# Changing a nanobody against a SpoU-type methyltransferase domain protein

The target was a tRNA/rRNA methyltransferase SpoU type domain-containing protein from Magnoliopsida.

Target sequence: MEKKVIESTIVVHNIAKRHNVGTMARSATAFGVTEVILVGRRDFNAFGSHGSTSHLCFRHFHSLNDARVYLKDKDFDICGVEITHDSLPVTQHPFTKSTAFLLGNEGTGLSAKECGICDFFVYIPQYGCGTASLNVTVAASIVLHHFGGPGTLRHATLCNYFRIEH

Starting nanobody binder, numbered sequentially along the chain: QVQLQESGGGLVQAGGSLRLSCAASGSISSQPAMTWYRQAPGKQREWVATMFSNGKLRYASSVEGRFTLSRDNAKNTVYLQMNSLKPEDTAVYYCNLNEYGRQYWGQGTQVTVSS

Here is the predicted structure of the unmutated complex.
Amino acid sequence: MEKKVIESTIVVHNIAKRHNVGTMARSATAFGVTEVILVGRRDFNAFGSHGSTSHLCFRHFHSLNDARVYLKDKDFDICGVEITHDSLPVTQHPFTKSTAFLLGNEGTGLSAKECGICDFFVYIPQYGCGTASLNVTVAASIVLHHFGGPGTLRHATLCNYFRIEH
Amino acid sequence: QVQLQESGGGLVQAGGSLRLSCAASGSISSQPAMTWYRQAPGKQREWVATMFSNGKLRYASSVEGRFTLSRDNAKNTVYLQMNSLKPEDTAVYYCNLNEYGRQYWGQGTQVTVSS
């Protein structure tokens, strides 16, 4: 039997700035994400299920629970990215199947409703002297990179790097 | 400070069972996630299973269906019941407690599965 394809996706719910959603989508494409899930606000409709960039589809839900139902029907884990007493370091690769990542608001983290749809949590270990939070698009890229690491995706596309111009 | 003590390792024949224990002591502020990792000689440390504070369980694909986590909350002890053991399960098993990103590790317990 051939192995089931292991996928990742991103859930966008409480990301205030439209520019961060666009940048996150480009980073997600670089890591093999083919679908981005948008929850709530209609001003993300430019990235909805009918709008696509070259290799990326957007799917919209009105509520976090609807997104959870969809993802669980596809046998995805839902992983919150937040430092909690329950969070696991992303560097220890605690992934077993297709995973959707939900990143918290940079100022307020994950809400109780957001935490409620997650199956588990990861954090990004930081080793610098400062305590500045990572930008949400940087955090997404780091998590997606680790997801594609050993045993998840074979020969991640290092030779296909694209330079992103601002 | 939190201290972790693993126990229950040993030598067992393939197909056999072992039960590992991880007892946590010291200043624990809540019911943190408690995790088992393992490391075979010459390999990187591998995630095995986690019990989260809400009681949810996660298992690595290589052990799901064979290993079972349980917890005694009064003793702050997590158990790993390992059934249908295979030679590939031979490793040092480490208990880990993760409290708001601060990790605590035990010294490990050896599990050896012979053919």

All structures and binding effects were computed rather than measured, and may be mistaken.

## Glycine in place of Ser30, arginine in place of Tyr100

Relative to the starting design, these changes made the predicted interaction weaker. In the binder, Tyr100 of CDR3 had rested against target Thr84 and His85, while Ser30 of CDR1 only grazed His85. The mutant could not be placed reliably on the target, and neither change could be blamed alone.

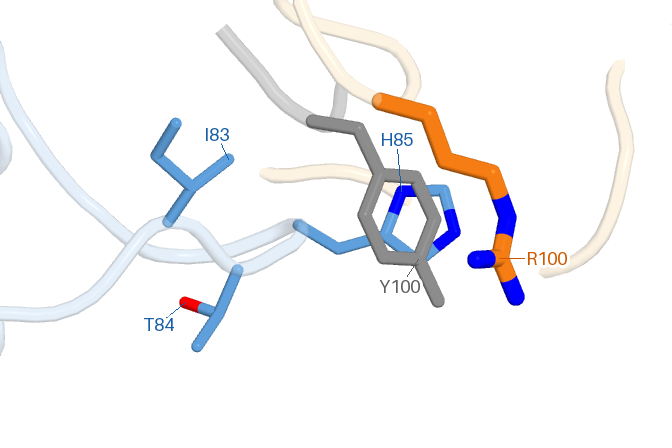
Arginine (orange) in place of Tyr100 (gray), with target Ile83, Thr84 and His85 in blue. These views use one predicted model apiece and draw its polar contacts as dashes; only those that persist from model to model count as bonds in the text.

## Tyrosine in place of Lys56

Carrying this tyrosine in CDR2, the binder formed a much weaker predicted interaction than the starting design. Lys56 had only brushed target Cys118 and Asp119. Its positive charge may have suited the nearby aspartate, but the mutant gave no dependable binding geometry to check this against.

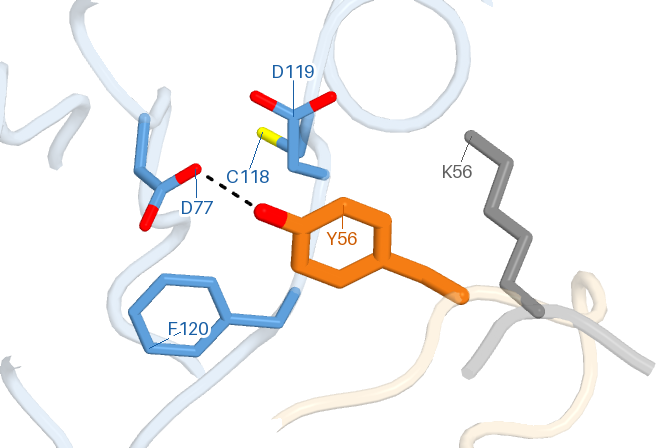
Tyrosine in place of Lys56, near target Asp77, Cys118, Asp119 and Phe120.

## Proline in place of Ser53

Proline at this CDR2 position produced far looser predicted binding, with no clear placement. Ser53 had hydrogen-bonded to target His85 and Asp86, also reaching Asp86 through its backbone. Proline has neither a hydroxyl nor a backbone amide hydrogen, so it probably could not sustain that network.

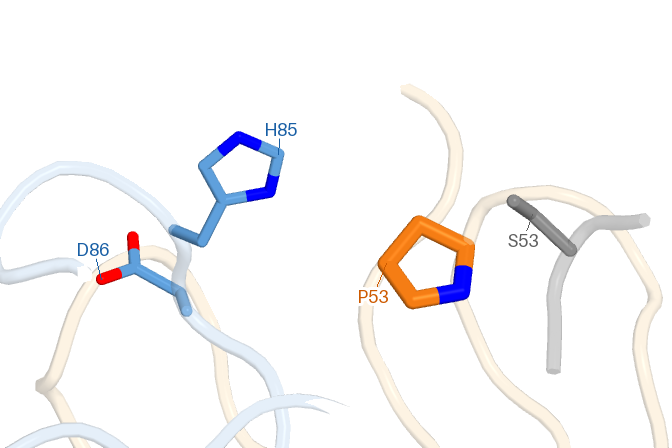
Proline in place of Ser53, beside target His85 and Asp86.

## Arginine in place of Phe52, phenylalanine in place of Asn98

Predicted affinity for this double mutant fell sharply. Binder Phe52, in CDR2, had lain against target Asp86, Leu88 and Phe120, and Asn98, in CDR3, had hydrogen-bonded to the backbone of target Ser87. The new contacts were uncertain, and this mutant alone could not separate the changes.

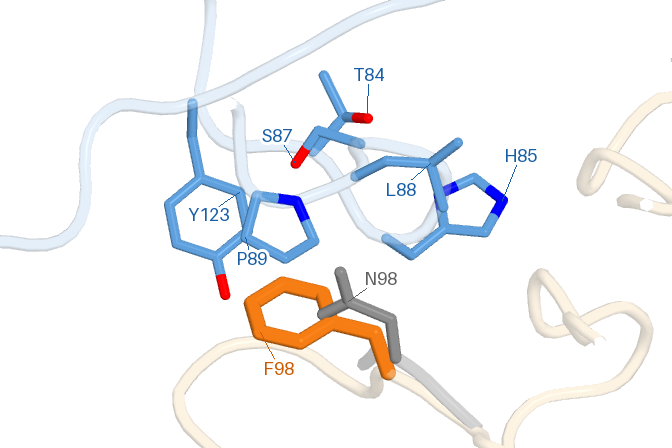
Phenylalanine in place of Asn98, overlaid on the earlier design's pose near target Ser87, Leu88, Pro89 and Tyr123.

## Asparagine in place of Tyr59, leucine in place of Asn98

In the prediction, this pair rendered the binder less sticky, and its position was unresolved. Tyr59 of CDR2 had scarcely reached target Thr96. Leucine's side chain cannot reproduce Asn98's hydrogen bond to target Ser87, a possible cost that was not tested separately.

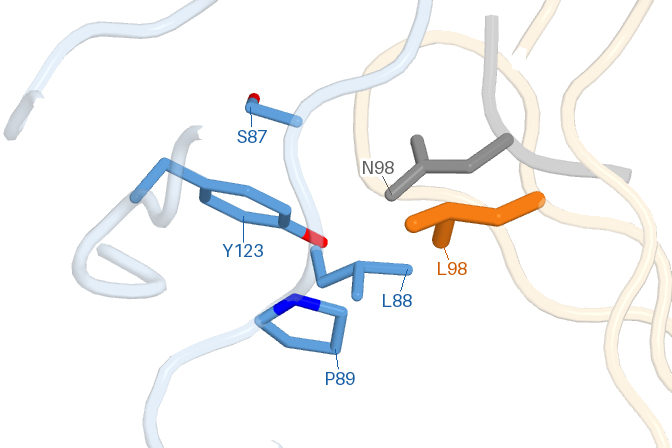
Leucine in place of Asn98, with target Ser87, Leu88, Pro89 and Tyr123.

## Histidine in place of Asn54, tyrosine in place of Arg58

With these CDR2 changes, the modelled binder engaged the target far worse than the starting design and had no convincing placement. Binder Asn54 had merely skimmed target Asp86. Arg58, however, had formed a salt bridge with target Asp77, hydrogen-bonded to the Pro94 backbone and leaned on Phe120. Neutral tyrosine cannot supply that salt bridge, which may have contributed.

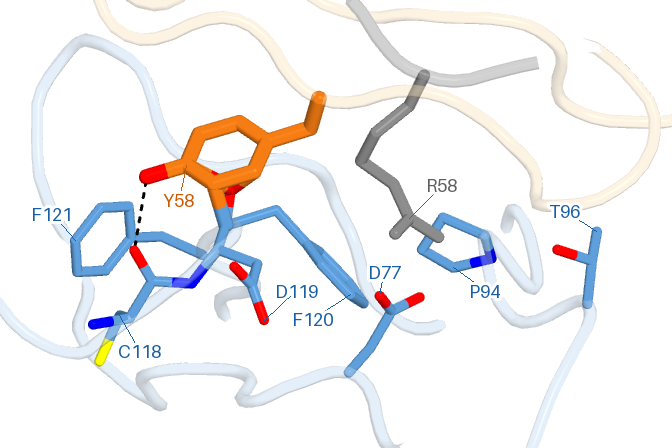
Tyrosine in place of Arg58, near target Asp77, Pro94 and Phe120.

## Asparagine in place of Ser30

Relative to the starting design, this asparagine made the predicted interaction neither stronger nor weaker. Both small polar residues only grazed target His85, suggesting a peripheral position. The change was not kept.

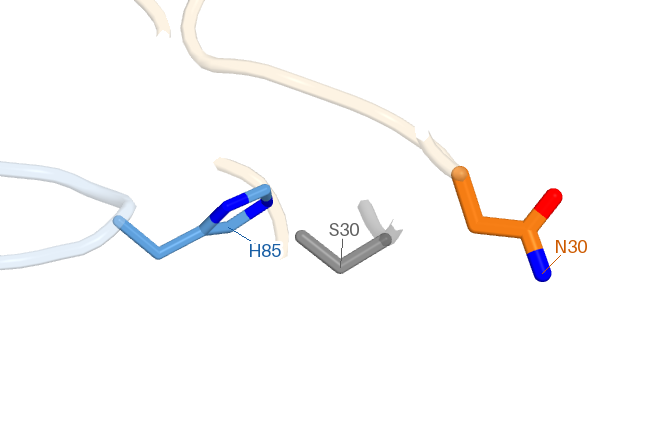
Asparagine in place of Ser30, beside target His85.

## Glycine in place of Ala33

Carrying this glycine in CDR1, the binder roughly matched the starting design's predicted interaction. Ala33 had nestled against target Asp86, whereas glycine made only faint contact with His85 and Asp86. The methyl group apparently contributed little, though alanine stayed.

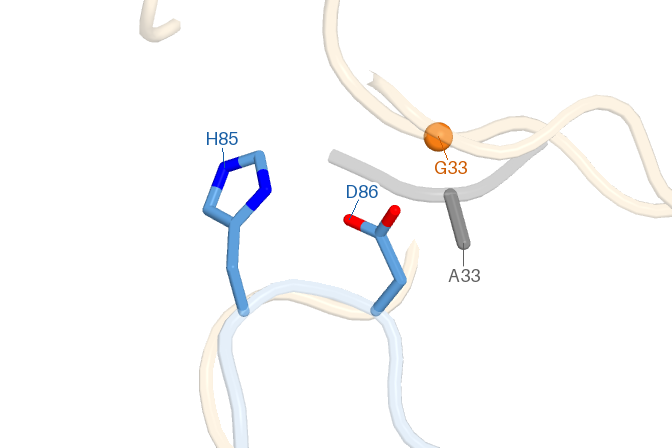
Glycine in place of Ala33, with target His85 and Asp86.

## Aspartate in place of Tyr100, tryptophan in place of Gln103

These CDR3 changes produced much looser predicted binding and no trustworthy arrangement. Aspartate removed the ring that had covered target Thr84 and His85, while tryptophan added bulk where Gln103 had lightly touched target Pro89 and Tyr123. Either could have been responsible.

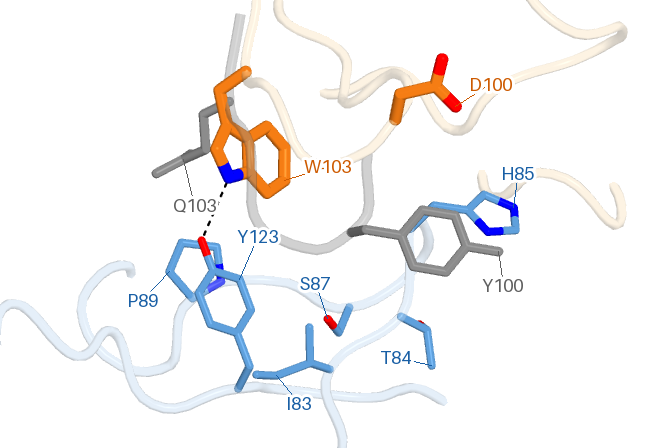
Aspartate in place of Tyr100 and tryptophan in place of Gln103, near target Thr84, His85, Pro89 and Tyr123.

## Threonine in place of Ala33

Predicted affinity for the threonine mutant stayed about the same. Alanine's packing against target Asp86 gave way to a hydrogen bond with that residue. Polar groups must shed water to pair up, which may have offset the new bond. Alanine was retained.

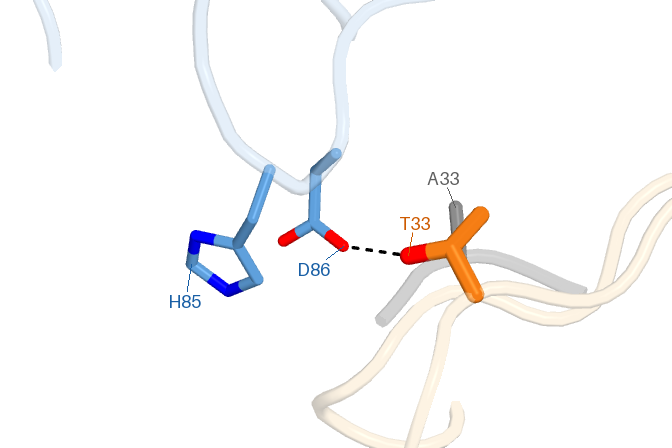
Threonine in place of Ala33, beside target His85 and Asp86.

## Threonine in place of Arg58, phenylalanine in place of Tyr100

As modelled, these changes rendered the binder far less sticky and left its orientation uncertain. Phenylalanine preserved a ring for target Thr84 and His85 but lacked the hydroxyl. Threonine lacked arginine's reach and charge toward target Asp77, plausibly the larger loss, although this mutant could not establish that.

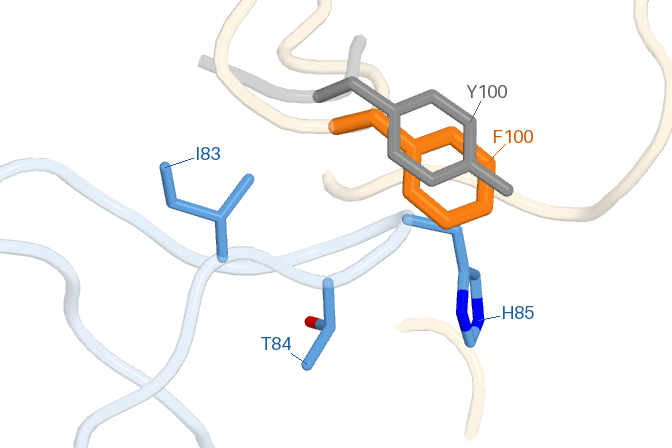
Phenylalanine in place of Tyr100, with target Ile83, Thr84 and His85.

## Glutamine in place of Glu99, isoleucine in place of Tyr100

With these neighbouring CDR3 changes, predicted engagement was far worse than for the starting design. Glu99 had hardly met target His85, while Tyr100 had lain on Thr84 and His85. Branched isoleucine may fit there less well than a flat ring, but a charge was also removed, and no reliable structure distinguished the effects.

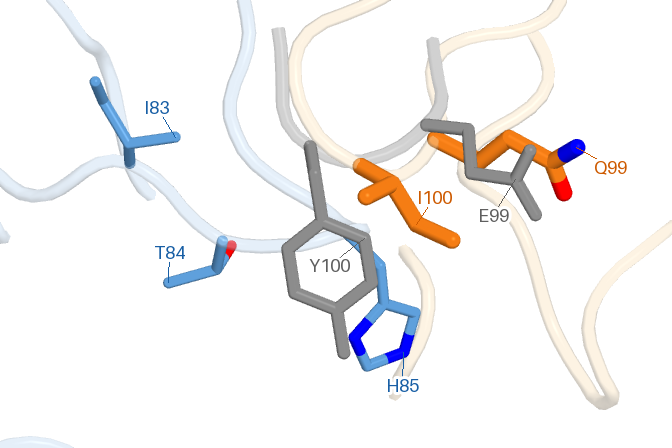
Glutamine in place of Glu99 and isoleucine in place of Tyr100, overlaid on the earlier pose beside target Ile83, Thr84 and His85.

## Valine in place of Arg58

Relative to the starting design, valine here made the predicted interaction weaker. Although its placement was uncertain, this single change showed that Arg58 mattered in its own right. A short hydrocarbon side chain can form neither the salt bridge to target Asp77 nor the hydrogen bond to Pro94, which likely explained the decline.

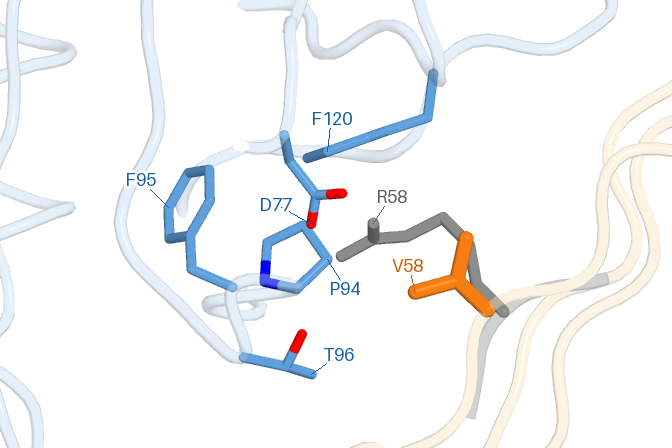
Valine in place of Arg58, overlaid on the earlier pose near target Asp77, Pro94 and Phe120.

## Tyrosine in place of Phe52, glutamine in place of Arg58

Carrying both changes, the binder formed a far weaker predicted interaction, with no settled geometry. Tyrosine added a hydroxyl to the ring that had faced target Asp86, Leu88 and Phe120. Glutamine can donate hydrogen bonds but offered no charge to target Asp77, consistent with the other losses at position 58. The starting sequence remained the best design so far.

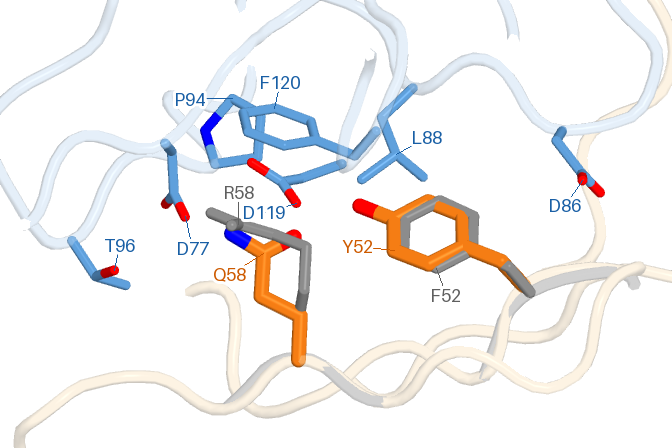
Tyrosine in place of Phe52 and glutamine in place of Arg58, overlaid on the earlier pose near target Asp77, Asp86, Leu88 and Phe120.

## Arginine in place of Phe52, tryptophan in place of Tyr100

Compared with the best design so far, this pair produced far tighter predicted binding, and both changes were carried forward. Where Phe52 had only packed, Arg52 formed a salt bridge with target Asp86, hydrogen-bonded to the Asp119 backbone and lay along Asp119, Phe120 and Phe121. Trp100 kept the packing against target Thr84 and His85 and added backbone-to-backbone hydrogen bonds with them.

Elsewhere, binder Ser53, Asn98 and Gln103 settled against target Asp86, Leu88 and Pro89 respectively, while Asn98 lost its bond to target Ser87. Neither change could take sole credit. Arg52 had also appeared in a poor mutant alongside Phe98, suggesting that the accompanying change mattered.

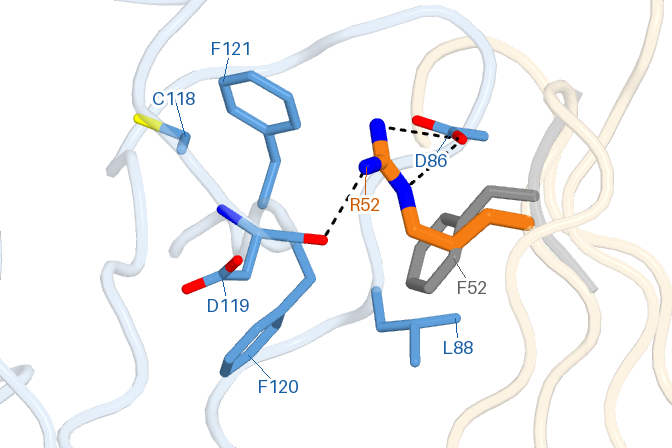
Arginine in place of Phe52, with target Asp86, Leu88, Asp119, Phe120 and Phe121.

## Glutamate in place of Gln103

Predicted affinity for the glutamate mutant rose above that of the best design so far, and the change was kept. Gln103 had rested on target Pro89, whereas Glu103 only brushed Pro89 and Tyr123. Meanwhile, binder Asn98 traded packing against target Leu88 for a hydrogen bond to Tyr123, so the benefit may have been indirect.

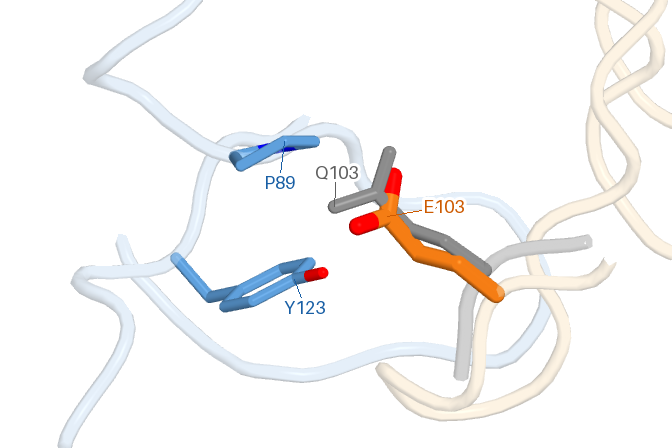
Glutamate in place of Gln103, beside target Pro89 and Tyr123.

## Phenylalanine in place of Gln31

In the prediction, this CDR1 phenylalanine rendered the binder much less sticky than the best design so far, and it was dropped. Gln31 had skimmed target His85 and Asp86, and the ring skimmed only His85. Binder Trp100 lost its backbone bond to target Thr84, although binder Ala33 and Glu103 gained hydrogen bonds to the target's His85 backbone and Tyr123 respectively. These mixed shifts did not explain so large a fall.

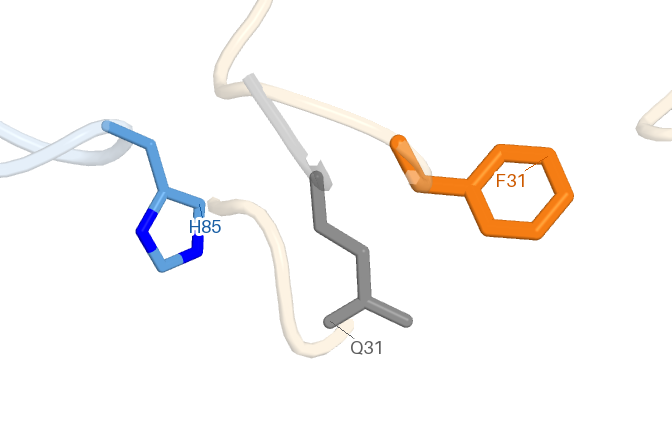
Phenylalanine in place of Gln31, next to target His85.

## Glycine in place of Pro32

With this glycine in CDR1, the target was predicted to be engaged better than by the best design so far, and the change was kept. Both residues only grazed target His85 and Asp86, so contacts did not explain the gain. A more flexible backbone may have helped the loop settle.

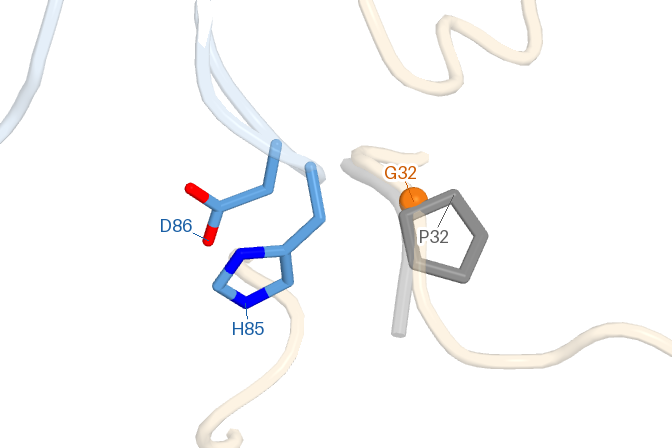
Glycine in place of Pro32, near target His85 and Asp86.

## The resulting design and what the target favored

The best design overall carried Gly32, Arg52, Trp100 and Glu103. It had a confidently modelled interface and was predicted to bind far better than the start.

Final sequence: QVQLQESGGGLVQAGGSLRLSCAASGSISSQGAMTWYRQAPGKQREWVATMRSNGKLRYASSVEGRFTLSRDNAKNTVYLQMNSLKPEDTAVYYCNLNEWGREYWGQGTQVTVSS

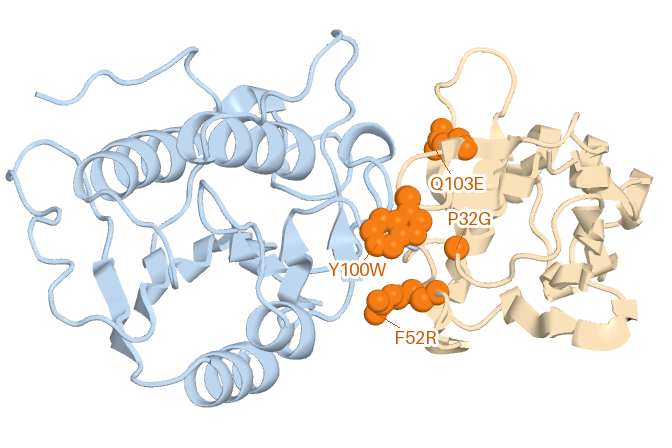
The whole final complex, with the target pale blue, the binder pale orange and side chains differing from the start as orange spheres.

The predictions favored long, positive side chains in CDR2, with binder Arg52 facing target Asp86 and Arg58 facing Asp77, each also bonding to target backbone and resting on Phe120. They favored a small hydrogen-bonding serine at binder position 53 and, together with Arg52, a broad tryptophan ring at 100 over target Ile83, Thr84 and His85.

Polar support came from binder Asn98 and the Gly101 backbone at target Tyr123, and from binder Ser61 at the target's Thr96 backbone. Binder Ala33, Tyr37, Trp47 and Thr50 supplied further packing, though only position 33 was varied. At the edges, the predictions preferred glycine at 32 and glutamate at 103.

They argued against replacing Arg58, and against proline at 53, tyrosine at 56 or phenylalanine at 31. Hydrophobic residues at 98 and non-aromatic residues at 100 also appeared in poorer mutants, but only alongside other changes, so those cautions were less certain.